# Mutating a nanobody against a UPF0386 protein

The surface this nanobody covers includes an aromatic-rich strand, the loop that follows it, and parts of nearby helices. It belongs to the UPF0386 protein GCM10011316_33720 from Stappiaceae. Every structure here is predicted, and every binding outcome is computed from those structures rather than measured.

Target sequence: MRKAAVNRLFARIRTVFPMDISKAEQRVLHLLAQGGRIRVEKDDRGQIERIETITRDGWYWSGCDLPLFKKLKRRRFISSRNSGPYLITPLGLRRVRSQLDNR

Starting nanobody: EVQLAESGGGLVEPGGSLRLSCAASGRGFSRYTMGWGRQAPGKQRELVATIDPDGPTMYVDSVKGRFTISRDNAKNTVYLQMNSLKPEDTAVYYCNASLIDPGGNSYESWGQGTQVTVSS

Folding the sequences together gives this model.
Amino acid sequence: MRKAAVNRLFARIRTVFPMDISKAEQRVLHLLAQGGRIRVEKDDRGQIERIETITRDGWYWSGCDLPLFKKLKRRRFISSRNSGPYLITPLGLRRVRSQLDNR
Amino acid sequence: EVQLAESGGGLVEPGGSLRLSCAASGRGFSRYTMGWGRQAPGKQRELVATIDPDGPTMYVDSVKGRFTISRDNAKNTVYLQMNSLKPEDTAVYYCNASLIDPGGNSYESWGQGTQVTVSS
């Protein structure tokens, strides 16, 4: 897909004031809200060792590292069903929408 | 505005490697999202890799794991390391610079291209 569309997607992510989510968290959640997903790879003990963040259009994005992913999971902003990819939750959606609306 | 000049294209055998460079001139290189697009004969130009000013990268599925984009803001240069090249990677490769300002205006530049041919 064309790069110009990808650039326009990320240009809309803004944080105006100190919030309960960081700019990095907001960028990930916004990508997921647009239809993206996070796939995980687990080690021999079943622990998540590597992740891949994929846009709606199938692009691989490097802006979510493993510590950030774990933080979003702990905060219940993302979840997985049936060992599938991680998607944004209703709680995550409300947090992203609340941040944008409170400007 | 930025002006872009690509180099490093050539003929290489399948499985080989090439490194493309793009020298940018003009103001504000460090604020641009840089990228590489390619156009194969009879096909539309497609972006394959980008790198944001603050470091995050994007790749299409067909090059992920084989291509690595990087930038050097001190040298106003962006690179594309292409490994494990396949015949389907044959194309003219173009450097791309794009910026969307806070007011929503879009600025985009392309270079003139460098040919990459993967053939035995």
């Amino acid at each position: 897909m064309r790069k110009a569309a990808v650039n326009r997607l990320f240009a809309r992510i803004r944080t105006v004031f100190p919030m309960d989510i960081s700019k990095a968290e907001q960028r990930v959640l916004h990508l997921l809200a647009q239809g993206g997903r996070i796939r995980v790879e687990k080690d021999d003990r079943g622990q998540i060792e590597r992740i891949e963040t994929i846009t709606r259009d199938g692009w691989y994005w490097s802006g979510c590292d493993l510590p950030l992913f774990k933080k979003l999971k702990r905060r219940r902003f993302i979840s997985s069903r049936n060992s599938g990819p991680y998607l944004i939750t209703p709680l995550g959606l409300r947090r992203v929408r609340s941040q944008l609306d409170n400007r | 505005e930025v002006q872009l000049a690509e180099s490093g294209g050539g003929l290489v055998e399948p499985g080989g490697s090439l490194r493309l460079s793009c020298a940018a001139s003009g103001r504000g290189f460090s604020r641009y999202t840089m990228g590489w697009g390619r156009q194969a004969p009879g096909k539309q130009r497609e972006l394959v890799a980008t790198i944001d000013p603050d470091g995050p990268t994007m790749y299409v599925d067909s090059v992920k794991g084989r291509f690595t984009i990087s930038r050097d803001n001190a040298k106003n240069t962006v690179y594309l390391q292409m490994n494990s090249l396949k015949p389907e990677d044959t194309a003219v490769y173009y450097c791309n610079a794009s910026l969307i300002d806070p007011g929503g205006n879009s600025y985009e530049s392309w270079g003139q291209g460098t040919q990459v041919t993967v053939s035995s």

Residues are numbered sequentially along each chain, not by an antibody scheme. At the start, the binder's CDR2 loop and neighboring framework lie along target W59 to G63, and CDR2 also reaches target R27. CDR3 meets the helix carrying target N7 and R8. Each variant is made from the current lead, initially this starting nanobody, and compared with it.

## P56->N and I100->P

How do P56->N in CDR2 and I100->P in CDR3 alter the interaction with the target?

The predicted interaction is enhanced, and this variant becomes the current lead. Binder P56 rests against target W61 and G63, whereas N56 keeps only G63. Binder I100 lies against target N7, R8 and A11, but P100 makes no lasting contact, and binder L47 also loses target K3. These losses do not explain the gain, and neither mutation can be credited alone.

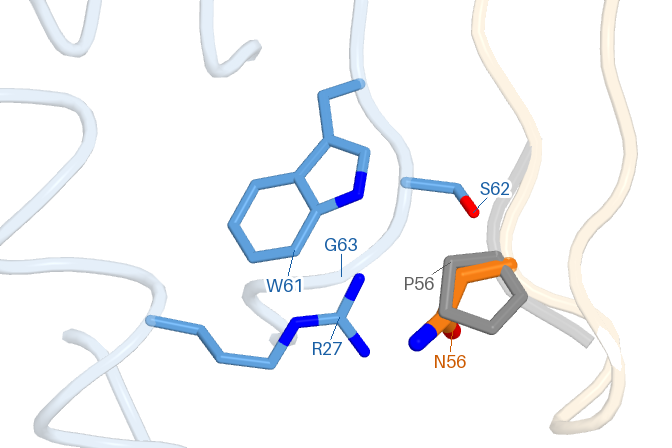
P56->N is shown near target R27, W61, S62 and G63, with the old side chain gray, the new one orange and the target's residues blue. The close-ups each come from a single predicted structure, whose polar contacts are dashed; only those that persist from model to model count as bonds in the text.

## Y59->N

Does the Y59->N variant bind more tightly than the current lead?

No, predicted binding is far weaker, so Y59 stays. This CDR2 tyrosine forms a backbone-to-backbone hydrogen bond with target Y60, while the asparagine variant cannot be placed reliably on the target. Asparagine has the same backbone groups, so the larger side chain may help hold them in position.

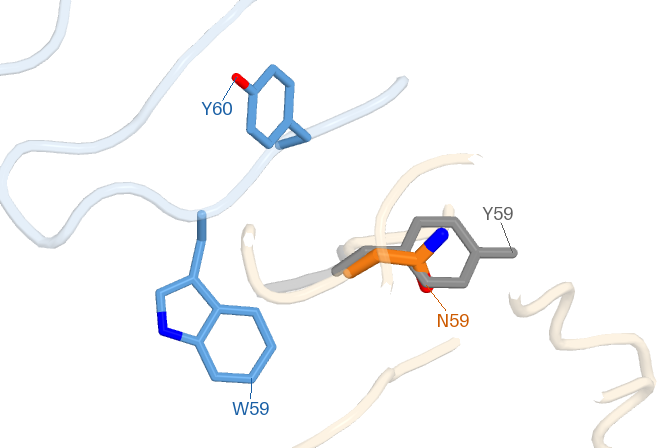
Y59->N is laid onto the earlier design's pose, beside target W59 and Y60.

## Y59->F

Would Y59->F hurt the binder's grip on the target?

No, binding is expected to hold about steady, and the current lead is kept. Phenylalanine preserves the backbone hydrogen bond to target Y60. It lacks only tyrosine's hydroxyl, which suggests that the ring is the useful part.

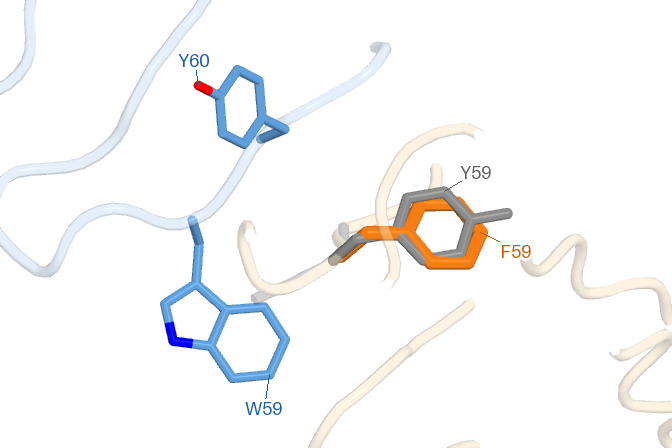
Y59->F is shown beside target W59 and Y60.

## M58->V

What does M58->V in CDR2 do to the interaction?

The modelled interaction is greatly diminished, and the mutation is dropped. Binder M58 lies against W59 and W61 on the target strand, but with valine no dependable binding arrangement emerges. Both residues are hydrophobic, so shape may be the difficulty: methionine can bend, whereas valine branches right beside the backbone.

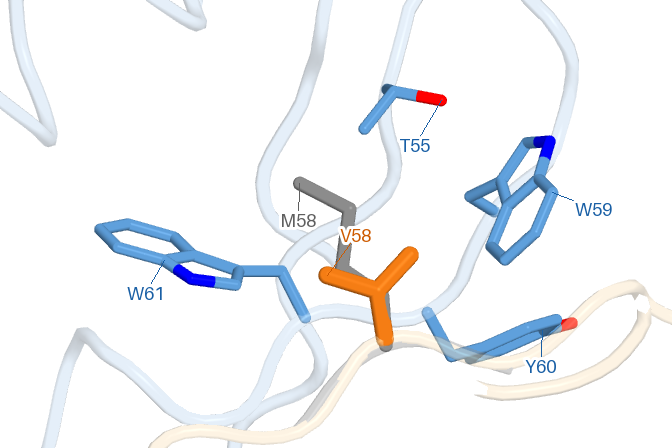
M58->V is laid onto the earlier design's pose, near target T55, W59, Y60 and W61.

## M58->A

Does M58->A give tighter binding than the current lead?

Yes, it is predicted to bind more tightly and is carried forward. Alanine still touches target W59 and W61, and binder T50 now meets target W59 too. A methyl group may be enough to engage the tryptophans while letting CDR2 settle closer.

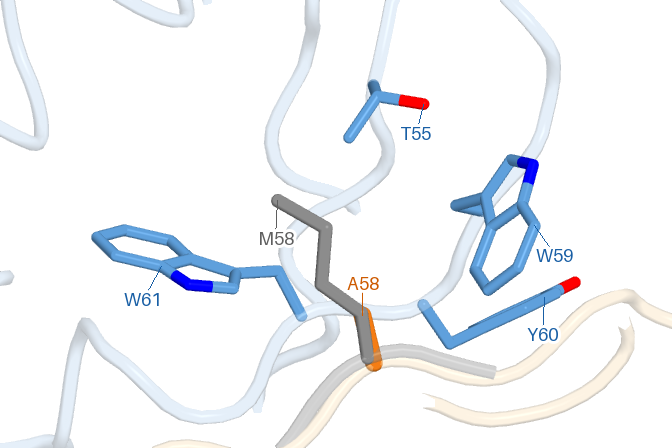
M58->A is shown near target T55, W59, Y60 and W61.

## N56->S and A58->Q

Would N56->S with A58->Q loosen the binder's grip?

Yes, the pair is predicted to weaken binding greatly, and neither is kept. Binder N56 only grazes target W61, S62 and G63, while A58 sits against the target tryptophans. The variant has no reliable placement. A longer, polar glutamine may suit those rings poorly, though the serine could also contribute.

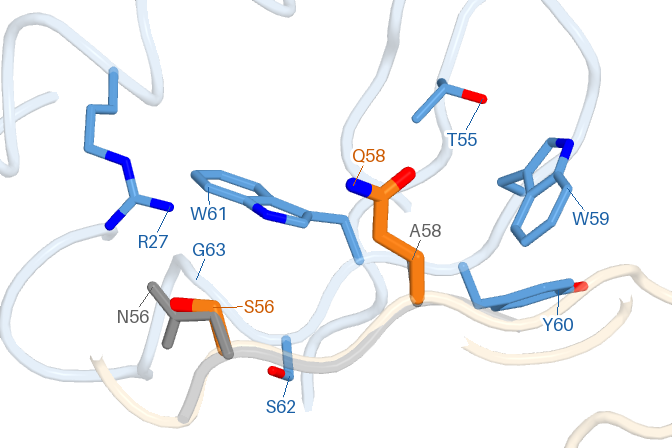
A58->Q and N56->S are shown with target R27, T55 and W59 through G63.

## T50->P and T57->K

How does the interaction respond to T50->P and T57->K, both in CDR2?

The computed interaction is greatly diminished, so the current lead stands. Binder P50 keeps threonine's contact with target W59 and adds target F10. Binder K57 keeps the backbone's hydrogen bonds to target S62 but loses the one from threonine's side chain. The binder also shifts, bringing its K64 near the similarly positive target R50. The lost bond, charge repulsion or proline's backbone constraint could each be responsible.

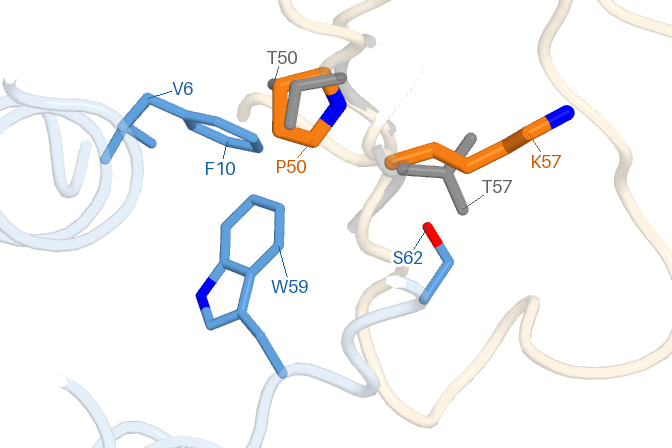
T57->K and T50->P are shown near target V6, F10, W59 and S62, with the old binder laid onto the new pose.

## N56->G, T57->D and Y59->V

Does combining N56->G, T57->D and Y59->V tighten binding?

No, modelled binding is far weaker, and all three are discarded. Binder position 56 still only brushes the target, now at R27, W61 and S62. Binder D57 retains the hydrogen bonds to target S62, and V59 the backbone bond to target Y60. The binder moves, but these largely preserved contacts do not explain so large a loss or single out a mutation.

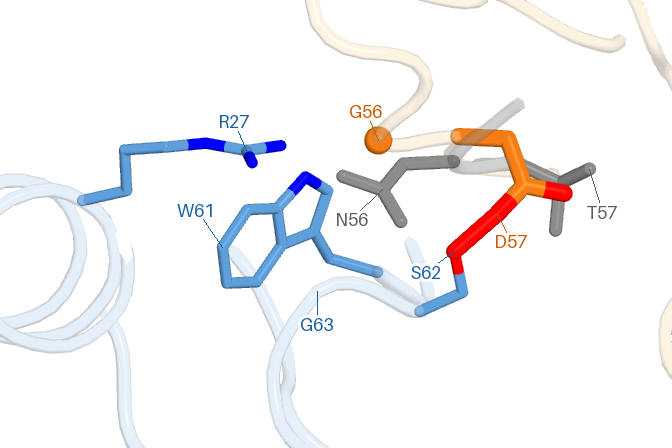
T57->D and N56->G are shown near target R27, W61, S62 and G63.

## A58->G

Would A58->G hurt the binder's hold on the target?

Yes, it is expected to weaken binding, so A58 remains. Alanine nestles against target W59 and W61, whereas glycine only skims target W59 and Y60. Removing the methyl group probably sacrifices useful packing and may also make the backbone too flexible.

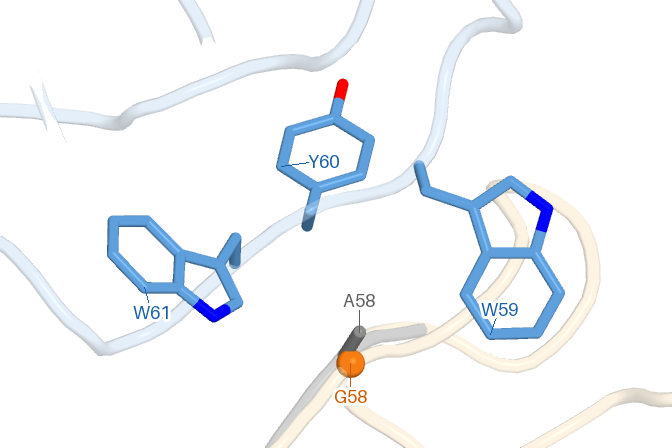
A58->G is shown beside target W59, Y60 and W61.

## D52->E

How does D52->E in CDR2 change the interaction?

The predicted interaction is enhanced, making this variant the current lead. Binder D52 pairs with target R27 in the starting design but has no stable contact by this stage. Glutamate restores that salt bridge and hydrogen-bonds to target W61, while binder N56 gains a hydrogen bond to target S62. The charge is unchanged, so the benefit probably comes from glutamate's longer reach.

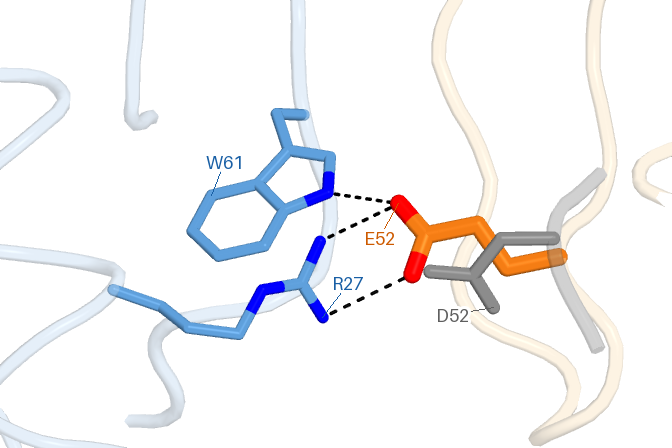
D52->E is shown with target R27 and W61.

## T33->V and D54->E

Does a variant with T33->V in CDR1 and D54->E in CDR2 bind more tightly?

No, computed binding is essentially unchanged, and the pair is not adopted. Neither residue at binder position 33 touches the target consistently, and either acid at 54 only grazes target R27. Binder N56 trades its hydrogen bond with target S62 for contact with target G63.

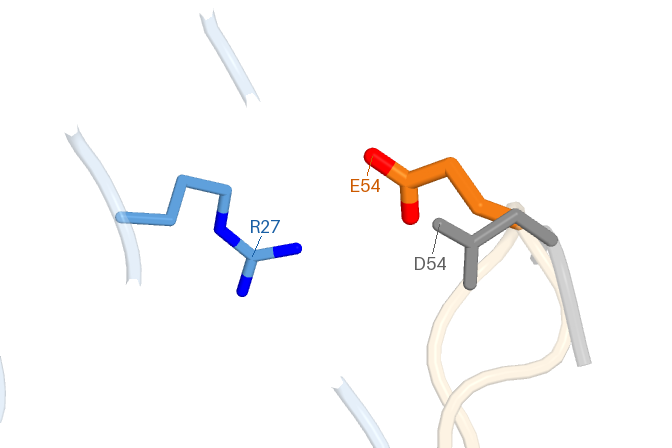
D54->E is shown near target R27.

## T33->V

Would T33->V alone hurt the binder's grip?

Yes, predicted binding weakens, so T33 stays. Threonine has no regular partner on the target, while valine meets F10 on a target helix and the binder shifts. The new hydrophobic contact may come at the cost of a poorer overall fit. Comparison with the previous variant suggests that D54->E offsets this loss, though the contacts do not show how.

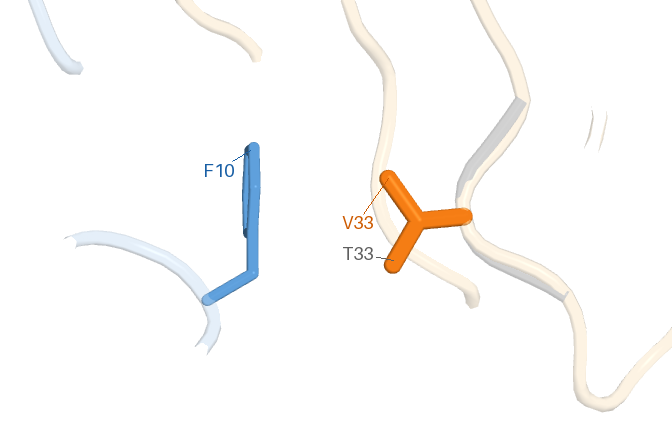
T33->V is shown near target F10, with the old binder laid onto the new pose.

## A58->Y

What effect does A58->Y have on the interaction?

The modelled interaction is greatly diminished, and alanine is retained. Binder A58 fits against target W59 and W61, but the tyrosine variant finds no convincing position on the target. Aromatic rings can stack favorably, yet there appears to be too little room for another one here.

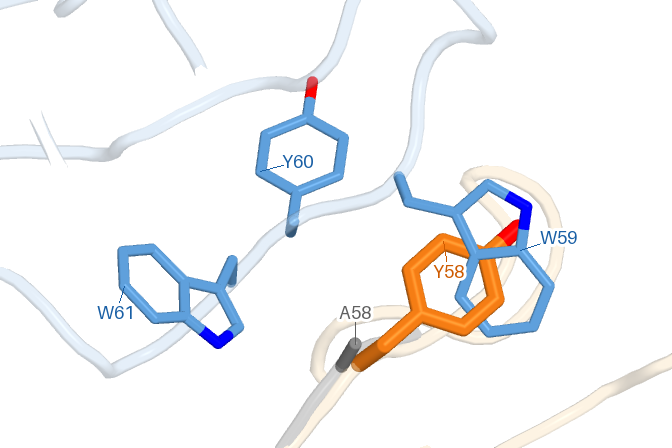
A58->Y is laid onto the earlier design's pose, beside target W59, Y60 and W61.

## T50->I

Does the T50->I variant bind more tightly than the current lead?

No, predicted binding is about the same, and T50 is kept. Both side chains lean on target W59, although the binder shifts with isoleucine. Threonine's hydroxyl seems dispensable, and extra hydrophobic bulk brings no evident benefit.

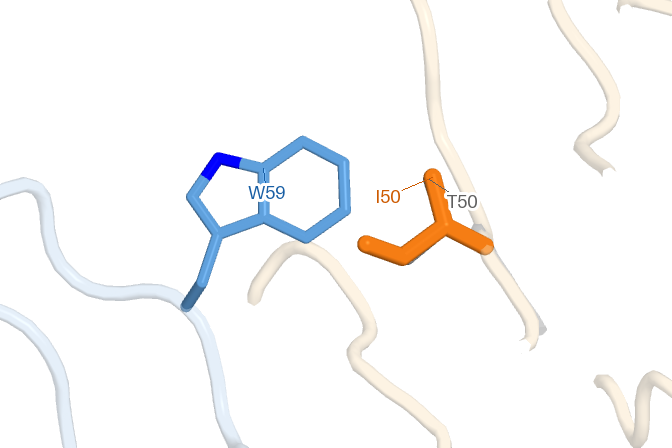
T50->I is shown beside target W59.

## A58->I

Would A58->I weaken the binder's hold?

Yes, binding is expected to be far weaker, so the current lead is unchanged. Alanine's fit against target W59 and W61 gives way to a complex that cannot be modelled with confidence. Isoleucine, like valine, branches beside the backbone. Since unbranched methionine is accommodated, crowding close to the main chain is a plausible cause.

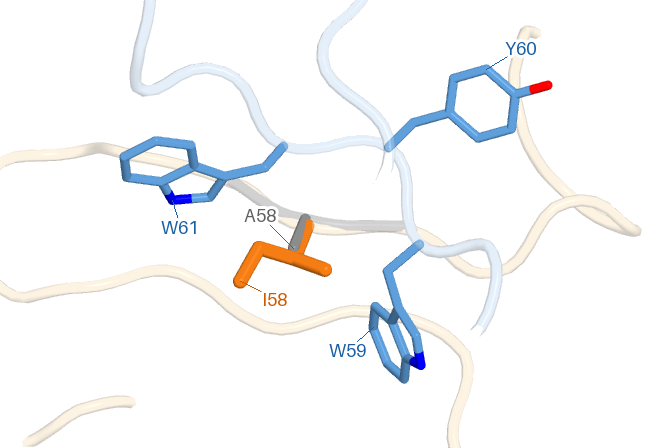
A58->I is laid onto the earlier design's pose, near target W59, Y60 and W61.

## G28->T, D54->E and S98->W

How do G28->T in CDR1, D54->E in CDR2 and S98->W in CDR3 alter the interaction?

The computed interaction is enhanced, and all three are carried forward. Binder S98 has no persistent contact at this stage, whereas W98 lies against target N7 and R8 and hydrogen-bonds to the backbone of N7. Binder position 28 still lacks a steady partner, and E54 brushes target K23 as well as R27. Binder N56 again swaps its bond to target S62 for contact with G63.

Tryptophan's broad ring and NH donor offer a plausible explanation for the gain, but no variant isolates that mutation.

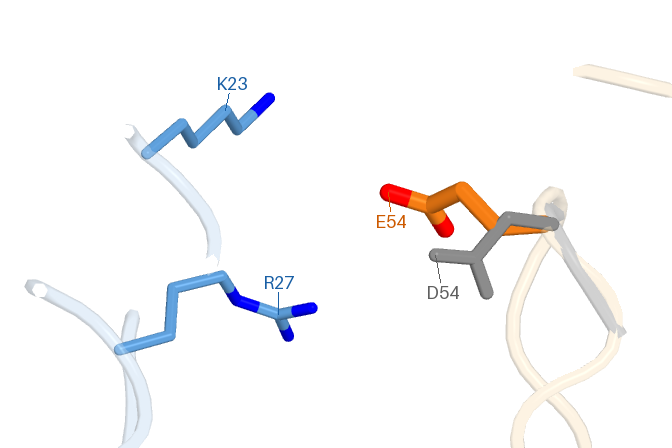
D54->E is shown near target K23 and R27, with the old binder laid onto the new pose.

## Y59->W

Does the Y59->W variant bind more tightly than the current lead?

Yes, it is predicted to bind more tightly and becomes the current lead. The binder's new W59 keeps tyrosine's backbone hydrogen bond to target Y60 and adds packing against target Y60 and S62. The larger ring's contacts apparently outweigh any repulsion from binder K64, which now lies near target R39.

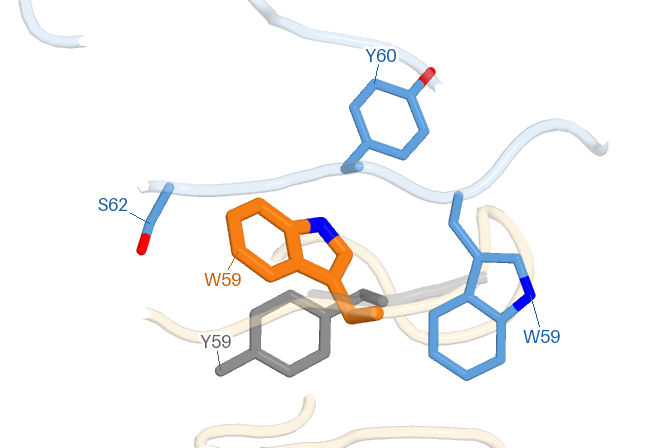
Binder Y59->W is shown beside target W59, Y60 and S62.

## The resulting design and what the target favors

The Y59->W variant is the best design overall, with a confidently modelled interface and far better predicted binding than the start. It carries G28->T, D52->E, D54->E, P56->N, M58->A, Y59->W, S98->W and I100->P.

Final sequence: EVQLAESGGGLVEPGGSLRLSCAASGRTFSRYTMGWGRQAPGKQRELVATIEPEGNTAWVDSVKGRFTISRDNAKNTVYLQMNSLKPEDTAVYYCNAWLPDPGGNSYESWGQGTQVTVSS

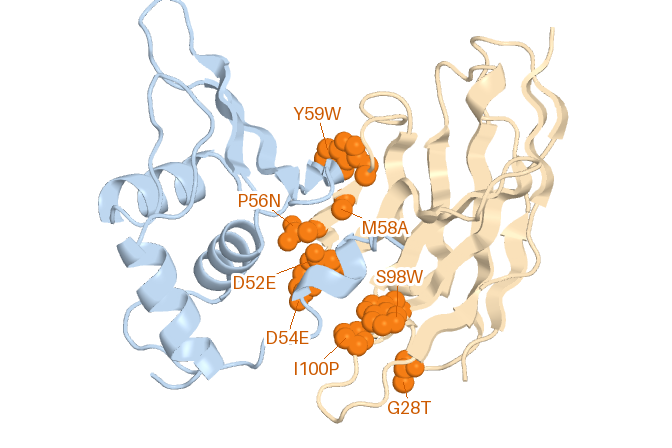
The whole final complex is shown with the target pale blue, the binder pale orange and the side chains that differ from the start as orange spheres.

The predictions favor a CDR2 that runs along the target's aromatic strand and adjoining loop, with the backbone of binder positions 57 and 59 bonded to target S62 and Y60. Between them, binder position 58 does best with alanine against the target tryptophans. Binder position 59 favors an aromatic ring, with tryptophan the best tried, and position 52 favors glutamate, which reaches target R27 and W61.

Around this core, binder L47, T50 and V60 cover target W59, with isoleucine also tolerated at 50. Binder D61 and K64 meet target Y60, and K64 forms a salt bridge with target E52. Binder W98 extends the interface to target N7 and R8, although its individual benefit is uncertain.

The predictions argue against glycine, valine, isoleucine or tyrosine at binder position 58, asparagine at 59, and T33->V on its own. They also favor leaving binder T57 in place, with the caveat that its replacements are tested only alongside other mutations.